# A nanobody against an Amaricoccus DNA transformation protein

A surface that mixes hydrocarbon with charge poses a double problem: a binder must cover the nonpolar groups without stripping water from polar ones that it cannot pair. The site considered here, on a DNA transformation protein from Amaricoccus, sets leucines and valines among acidic and basic side chains. Every structure and outcome below is a computed prediction, and none comes from an experiment.

Target sequence: MLGGMAKARPEILDYYAELFEPLGVVEARRLFGGWQLLLDGRGFAFVISDVLYFRTDPPLRSELEGEGSRPFAYSRKDGREISTKLMSAPEADVDDPDALRAWAVRALAVG

Starting nanobody: QVQLQESGGGLVQAGGSLRLSCAASGITDSIPTEAWYRQTPGKQRERIAIITINRITRYVDSVKGRFTISRDDAKNTMYLQMNSLIPEDTAVYYCNLLTVKKKTADQFWGRGTQVTVSS

Backbone model:
Amino acid sequence: MLGGMAKARPEILDYYAELFEPLGVVEARRLFGGWQLLLDGRGFAFVISDVLYFRTDPPLRSELEGEGSRPFAYSRKDGREISTKLMSAPEADVDDPDALRAWAVRALAVG
Amino acid sequence: QVQLQESGGGLVQAGGSLRLSCAASGITDSIPTEAWYRQTPGKQRERIAIITINRITRYVDSVKGRFTISRDDAKNTMYLQMNSLIPEDTAVYYCNLLTVKKKTADQFWGRGTQVTVSS
């Protein structure tokens, strides 16, 4: 089956699942052209095109913007651009598991 | 300086009970998770019980129903109540905390306490 093999779970998901495992029980599920990460059934992050994004509220979004993070955004059919609450992990932190875990804790606290 | 001190280990007959304690000091940050691990010779350290960031207790199947993790916030102490012990529970038991500052998370480990279950 052509599509099934091309849509195999990316290896980077296993890396992030293991990285976040000290926080609890981590699951990943396919959602909207990407992969959602959940901890104890609560979504906190997404992997879209191999980029890790954290779920945010306005204070966390502002802090991540200050670290150089960008929102995941997409264009609607009518040309309108939708900017989501998902903010990329800071470039400086992508290779720092302790920093990523700290951001994940912040994302999990978002109501 | 965060310090963890485990106590309550020892020798017990199969079917018996022990309560492990993990007293924590020097903590100035939030503690999103607290856990117990165990390790037998020749095997990797295994997480057996955790209070997750969502404050949910989770256990591996081999201890579910027999072990209970709990916390006394006033004493900054975590416990593992171990009932219906079997020889396969023989291991070094470690307590673990994860703390979080604004930009980093740190894990801290106790020195471990031996639990030996005789038949």

Numbering is sequential along each chain rather than by antibody convention. Swapped residues always belong to the binder, and each round alters the baseline, the best design so far.

At the start, binder CDR1 and CDR2 meet the target's Pro22 to Gly24 stretch, with CDR2 also reaching target Asp40. CDR3 lies against the target helix carrying Asp98 and Val105.

## Round 1: Thr52 to Pro, Ile56 to His, Leu98 to Glu, Gln107 to Glu

In this variant, predicted recognition is far poorer than in the baseline. No reliable complex emerges. Proline cannot replace Thr52's hydrogen bond to target Asp40, and Glu98 puts charge where leucine covered target Leu23; either could contribute.

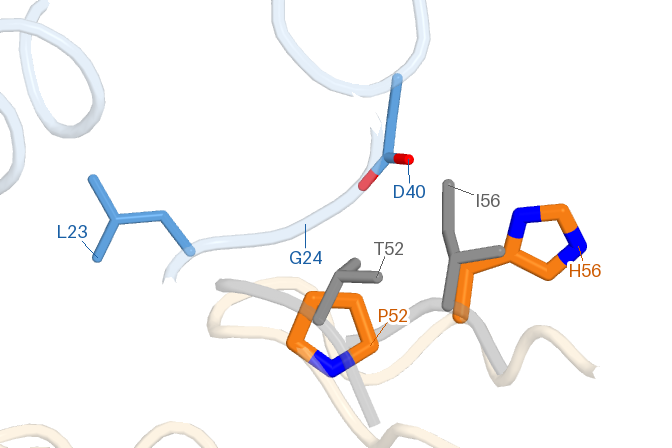
Thr52 to Pro and Ile56 to His, overlaid on the earlier pose near target Leu23, Gly24 and Asp40, with old side chains gray, new ones orange and target residues blue. The close-ups each come from a single predicted structure, whose polar contacts are dashed; only those that persist from model to model count as bonds in the text.

## Round 2: Thr52 to Ser, Ala105 to Ser

Adding these swaps should tighten binding, and they enter the baseline. In CDR2, Ser52 keeps the hydrogen bond to target Asp40 with less bulk. In CDR3, Ser105 retains alanine's backbone bond to target Asp98 and adds a bond to that backbone, a plausible benefit of its hydroxyl.

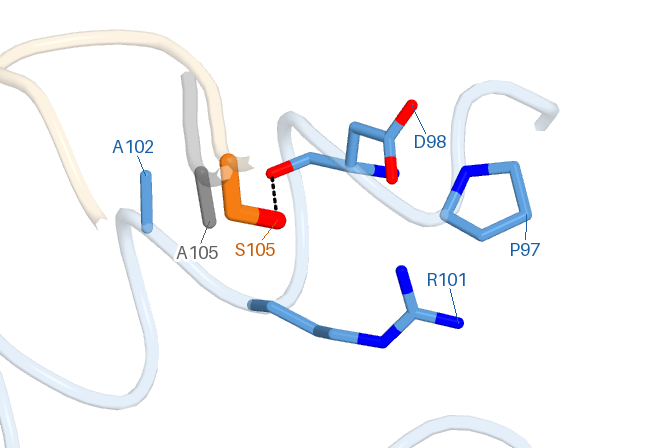
Ala105 to Ser beside target Asp98 and Arg101.

## Round 3: Leu98 to Gly, Val100 to Pro, Ser105 to Val

With these CDR3 swaps in place, the binder is predicted to underperform the baseline. Gly98 abandons target Pro22, Leu23 and Arg101, while Pro100 only grazes target Val105. Binder Val105 finds nonpolar contacts but gives up the hydrogen bonds to target Asp98.

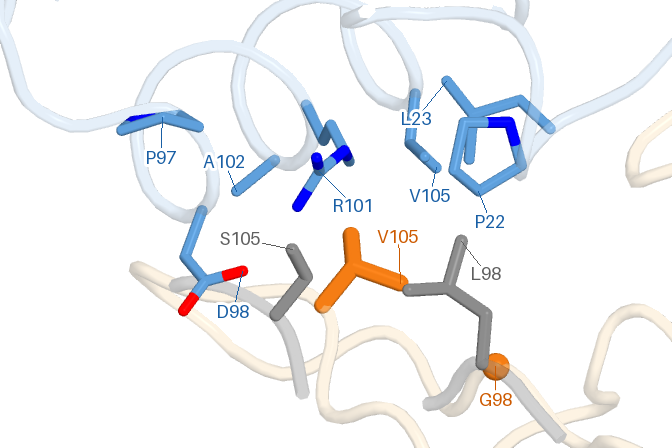
Ser105 to Val and Leu98 to Gly near target Pro22, Leu23, Asp98 and Arg101.

## Round 4: Ile50 to Leu, Leu98 to Phe

Consider this pair: it greatly hurts predicted binding. Leu50 settles against target Gly24, and Phe98 keeps leucine's partners. However, binder Arg47 and Ser105 lose hydrogen bonds to the backbone of target Gly24 and Asp98, respectively, suggesting that the new shapes unseat their neighbors.

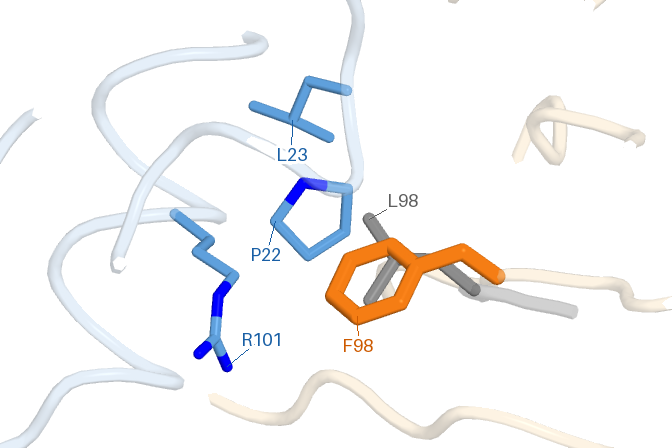
Leu98 to Phe beside target Pro22, Leu23 and Arg101.

## Round 5: Asn54 to Ile, Arg58 to Asn, Lys102 to Arg

The binder bearing these swaps is expected to hold the target better and becomes the baseline. Ile54 trades hydrogen bonds for close contact with target Leu39, Asp40, Arg42 and Leu108, a patch whose leucines suit hydrocarbon. Asn58 supplies a new hydrogen bond to target Asp40, perhaps compensating, while Arg102 remains marginal.

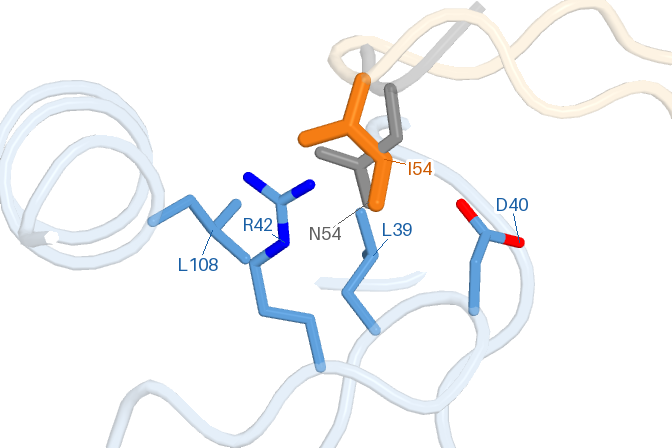
Asn54 to Ile among target Leu39, Asp40, Arg42 and Leu108.

## Round 6: Ser52 to Phe, Ile54 to Leu, Thr104 to Leu, Ser105 to Ile

Predicted recognition in this variant falls far below the baseline's. The binder finds no convincing placement. The hydroxyls that served target Asp40 and Asp98 both vanish, a possible cause.

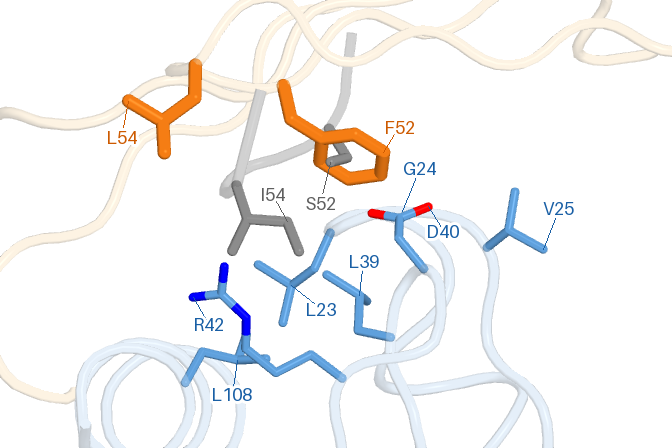
Ile54 to Leu and Ser52 to Phe, overlaid on the earlier pose near target Leu39, Asp40 and Leu108.

## Round 7: Ile56 to Pro, Ser105 to Gln

Adding this pair should weaken binding greatly. Its position on the target is uncertain. Proline may distort CDR2 where Ile56 rested on target Asp40, and glutamine may be too long to reproduce serine's bond to target Asp98.

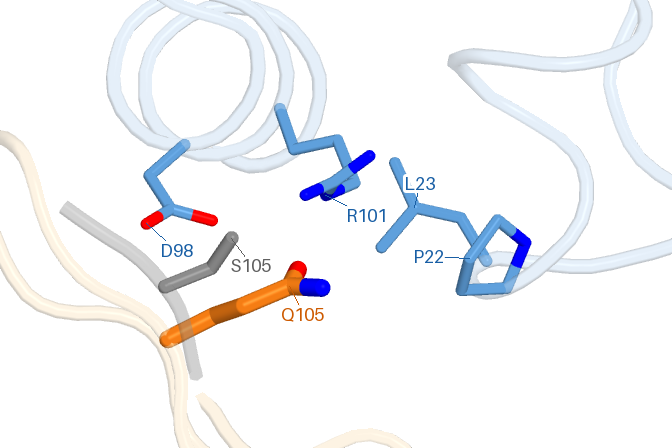
Ser105 to Gln near target Asp98 and Arg101.

## Round 8: Thr33 to Ser, Leu98 to Tyr, Ser105 to Glu

With these swaps, the modelled binder underperforms the baseline. Ser33 preserves threonine's contacts, and Tyr98 adds a hydrogen bond to target Arg101. Glu105, however, loses hold of target Asp98, plausibly through repulsion between carboxylates.

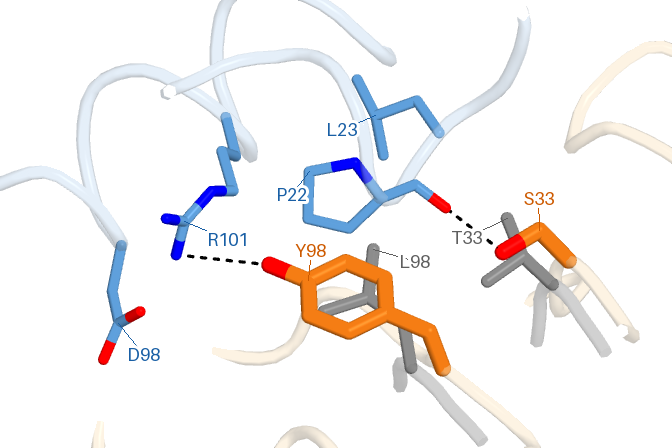
Leu98 to Tyr and Thr33 to Ser near target Pro22, Leu23 and Arg101.

## Round 9: Thr33 to Asn, Val100 to Leu, Thr104 to Ser

Taken together, these swaps badly hurt predicted binding. Asn33 still bonds to the target's Pro22 backbone but leaves its Leu23, and Leu100 keeps target Val105 but leaves target Ala102. Ser104 stays peripheral. Such modest losses hardly explain so large a drop.

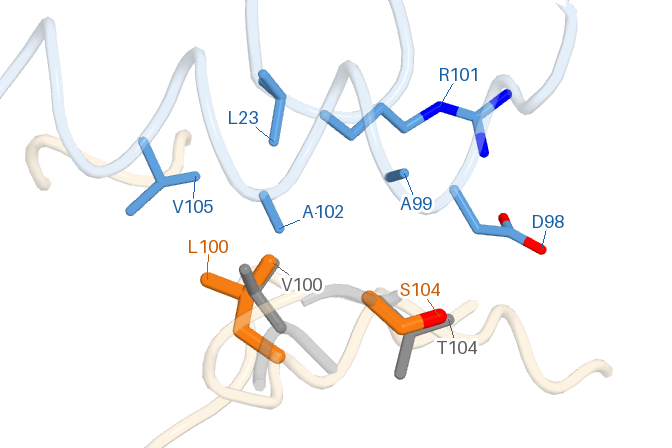
Val100 to Leu and Thr104 to Ser near target Asp98, Ala102 and Val105.

## Round 10: Ile31 to Gly, Ile53 to Val

The binder bearing this pair should bind about as well as the baseline, which stands. Position 31 has no persistent partner before or after. Val53 preserves isoleucine's backbone bond to target Leu23 and its contacts with target Leu23 and Val105.

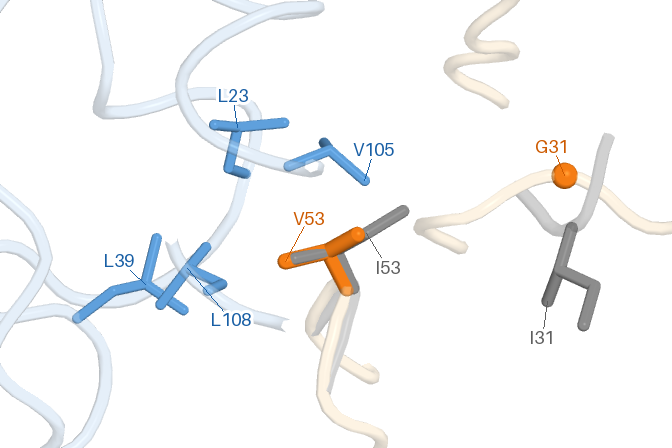
Ile53 to Val and Ile31 to Gly near target Leu23 and Val105.

## Round 11: Ile53 to Val, Gln107 to Glu

In this variant, computed recognition roughly equals the baseline's, so neither swap is kept. Val53 again substitutes faithfully. Glu107 loses glutamine's contact with target Pro22, which therefore seems dispensable.

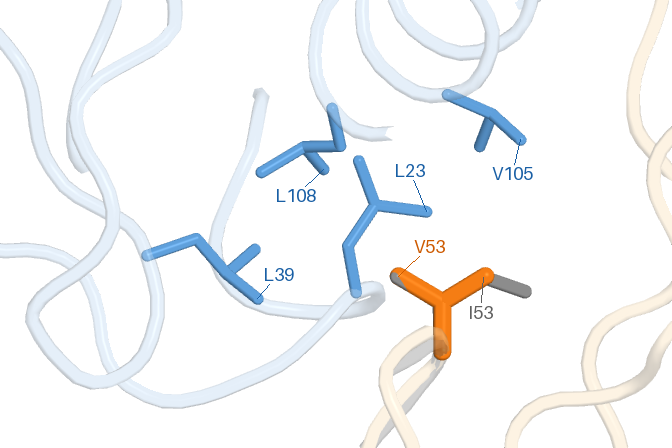
Ile53 to Val beside target Leu23 and Val105.

## Round 12: Ile54 to Ser, Leu98 to Arg, Arg102 to Glu, Thr104 to Trp

Adding these swaps should make binding much weaker. No dependable arrangement forms. Ser54 and Arg98 replace hydrocarbon that covered target leucines, a likely cost, though the other swaps may share the blame.

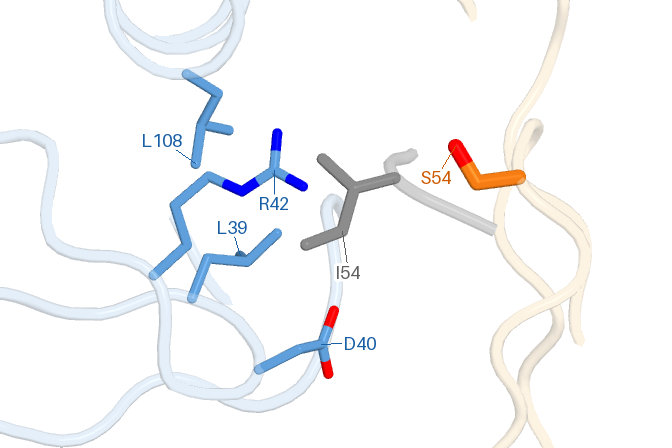
Ile54 to Ser, overlaid on the earlier pose near target Leu39, Asp40, Arg42 and Leu108.

## Round 13: Ser52 to Phe, Lys101 to Phe

With both rings in place, the binder is predicted to trail the baseline by far. Phe52 leaves target Asp40 for target Leu108, and binder Ile53 loses its grip on target Leu23, backbone bond included. Phe101 finds no lasting partner. The ring at 52 probably displaces CDR2.

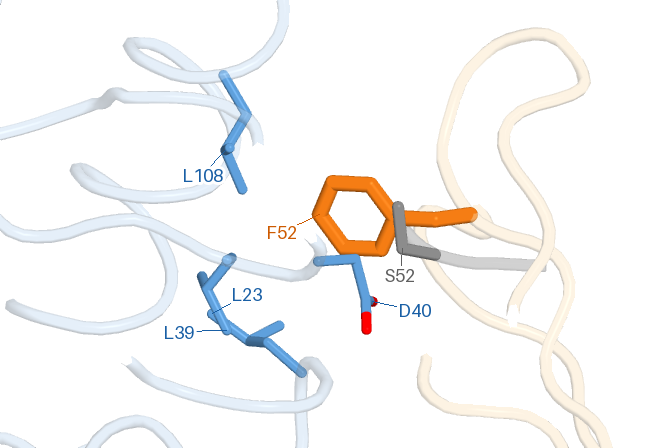
Ser52 to Phe near target Asp40 and Leu108, with the old binder overlaid on the new pose.

## Round 14: Ser52 to Val, Ile56 to Phe, Leu98 to Asn, Ser105 to Thr

As a set, these swaps sharply reduce predicted binding. The complex cannot be placed with confidence. Val52 lacks a hydroxyl for target Asp40, and Asn98 offers target Leu23 a polar amide, but no single cause can be isolated.

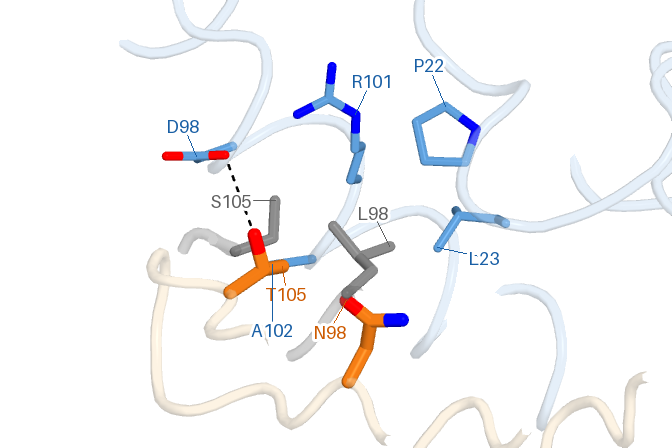
Ser105 to Thr and Leu98 to Asn near target Pro22, Leu23 and Asp98.

## Round 15: Ser52 to Phe, Ile53 to Leu, Ile56 to Pro, Arg102 to Ile

The binder bearing these swaps is expected to bind far worse than the baseline. Phe52 again turns to target Leu108, and the other three residues make no stable contact. Binder Ile54 also leaves target Asp40 and Arg42, consistent with a dislodged CDR2.

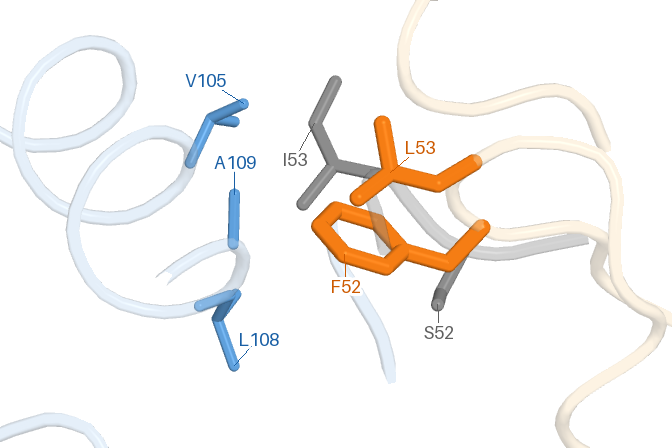
Ser52 to Phe and Ile53 to Leu near target Val105 and Leu108, with the old binder overlaid on the new pose.

## Round 16: Pro32 to Ser, Thr33 to Ala, Lys101 to Gly, Lys103 to Arg

In this variant, predicted recognition improves, and it becomes the baseline. Arg103 keeps lysine's salt bridge to target Glu67 and adds another to target Asp93, as suits a broad guanidinium group. Ala33 gives up its hydrogen bond but still touches target Leu23, while Ser32 and Gly101 contribute little directly. Binder Ser105 exchanges its backbone bond to target Asp98 for a bond to target Arg101. Credit belongs to the set.

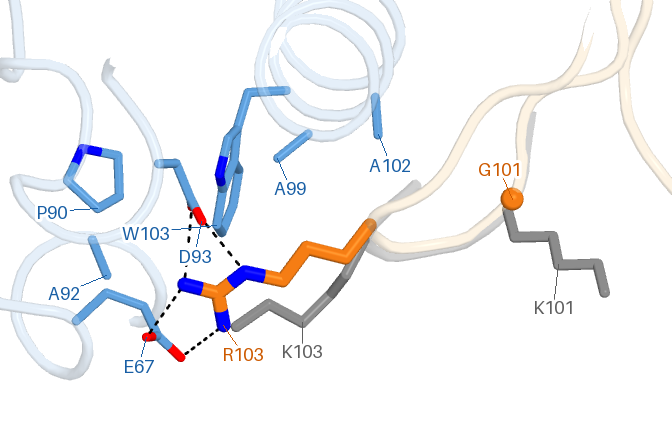
Lys103 to Arg and Lys101 to Gly near target Glu67, Asp93 and Ala102.

## Round 17: Ile56 to Asp, Leu98 to Ile, Arg102 to Asn, Ser105 to Asn

Adding these swaps should weaken binding severely. No trustworthy complex results. Asp56 would face like charge at target Asp40, and Asn102 cannot keep the salt bridge that Arg102 now makes with target Glu63; both are possible causes.

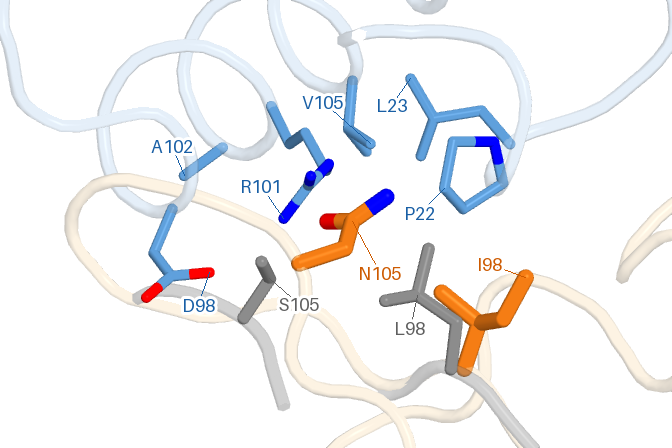
Ser105 to Asn and Leu98 to Ile, overlaid on the earlier pose near target Leu23, Asp98 and Arg101.

## The resulting design

The best design is that of round 16, which also carries the swaps of rounds 2 and 5. It is predicted to bind far better than the starting nanobody, with a confidently modelled interface.

Final sequence: QVQLQESGGGLVQAGGSLRLSCAASGITDSISAEAWYRQTPGKQRERIAIISIIRITNYVDSVKGRFTISRDDAKNTMYLQMNSLIPEDTAVYYCNLLTVGRRTSDQFWGRGTQVTVSS

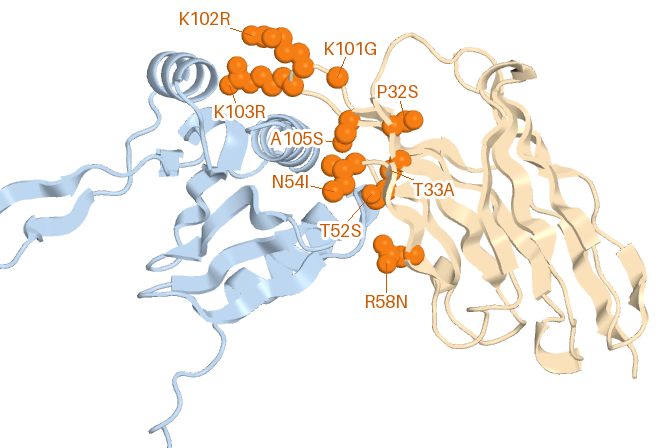
The final complex, with the target pale blue, the binder pale orange and side chains that differ from the start as orange spheres.

## What this target wants

The predictions favor aliphatic side chains over the target's nonpolar patches: binder Ile or Val at 53 and Leu98 on target Leu23, Ile54 against target Leu39 and Leu108, and Val100 on target Ala102 and Val105.

Around these, they favor compact hydrogen-bonding groups, with binder Ser52 and Asn58 for target Asp40, and binder Ser105 for target Asp98 and Arg101. Positive charge suits the acidic flanks, where binder Arg47 meets target Glu21, binder Arg102 meets Glu63, and binder Arg103 meets Glu67 and Asp93.

They disfavor a ring or a missing hydroxyl at binder position 52, anything larger than serine at 105, and replacement of Ile56 or Leu98. Because every swap travels with others, these preferences remain inferences from combinations.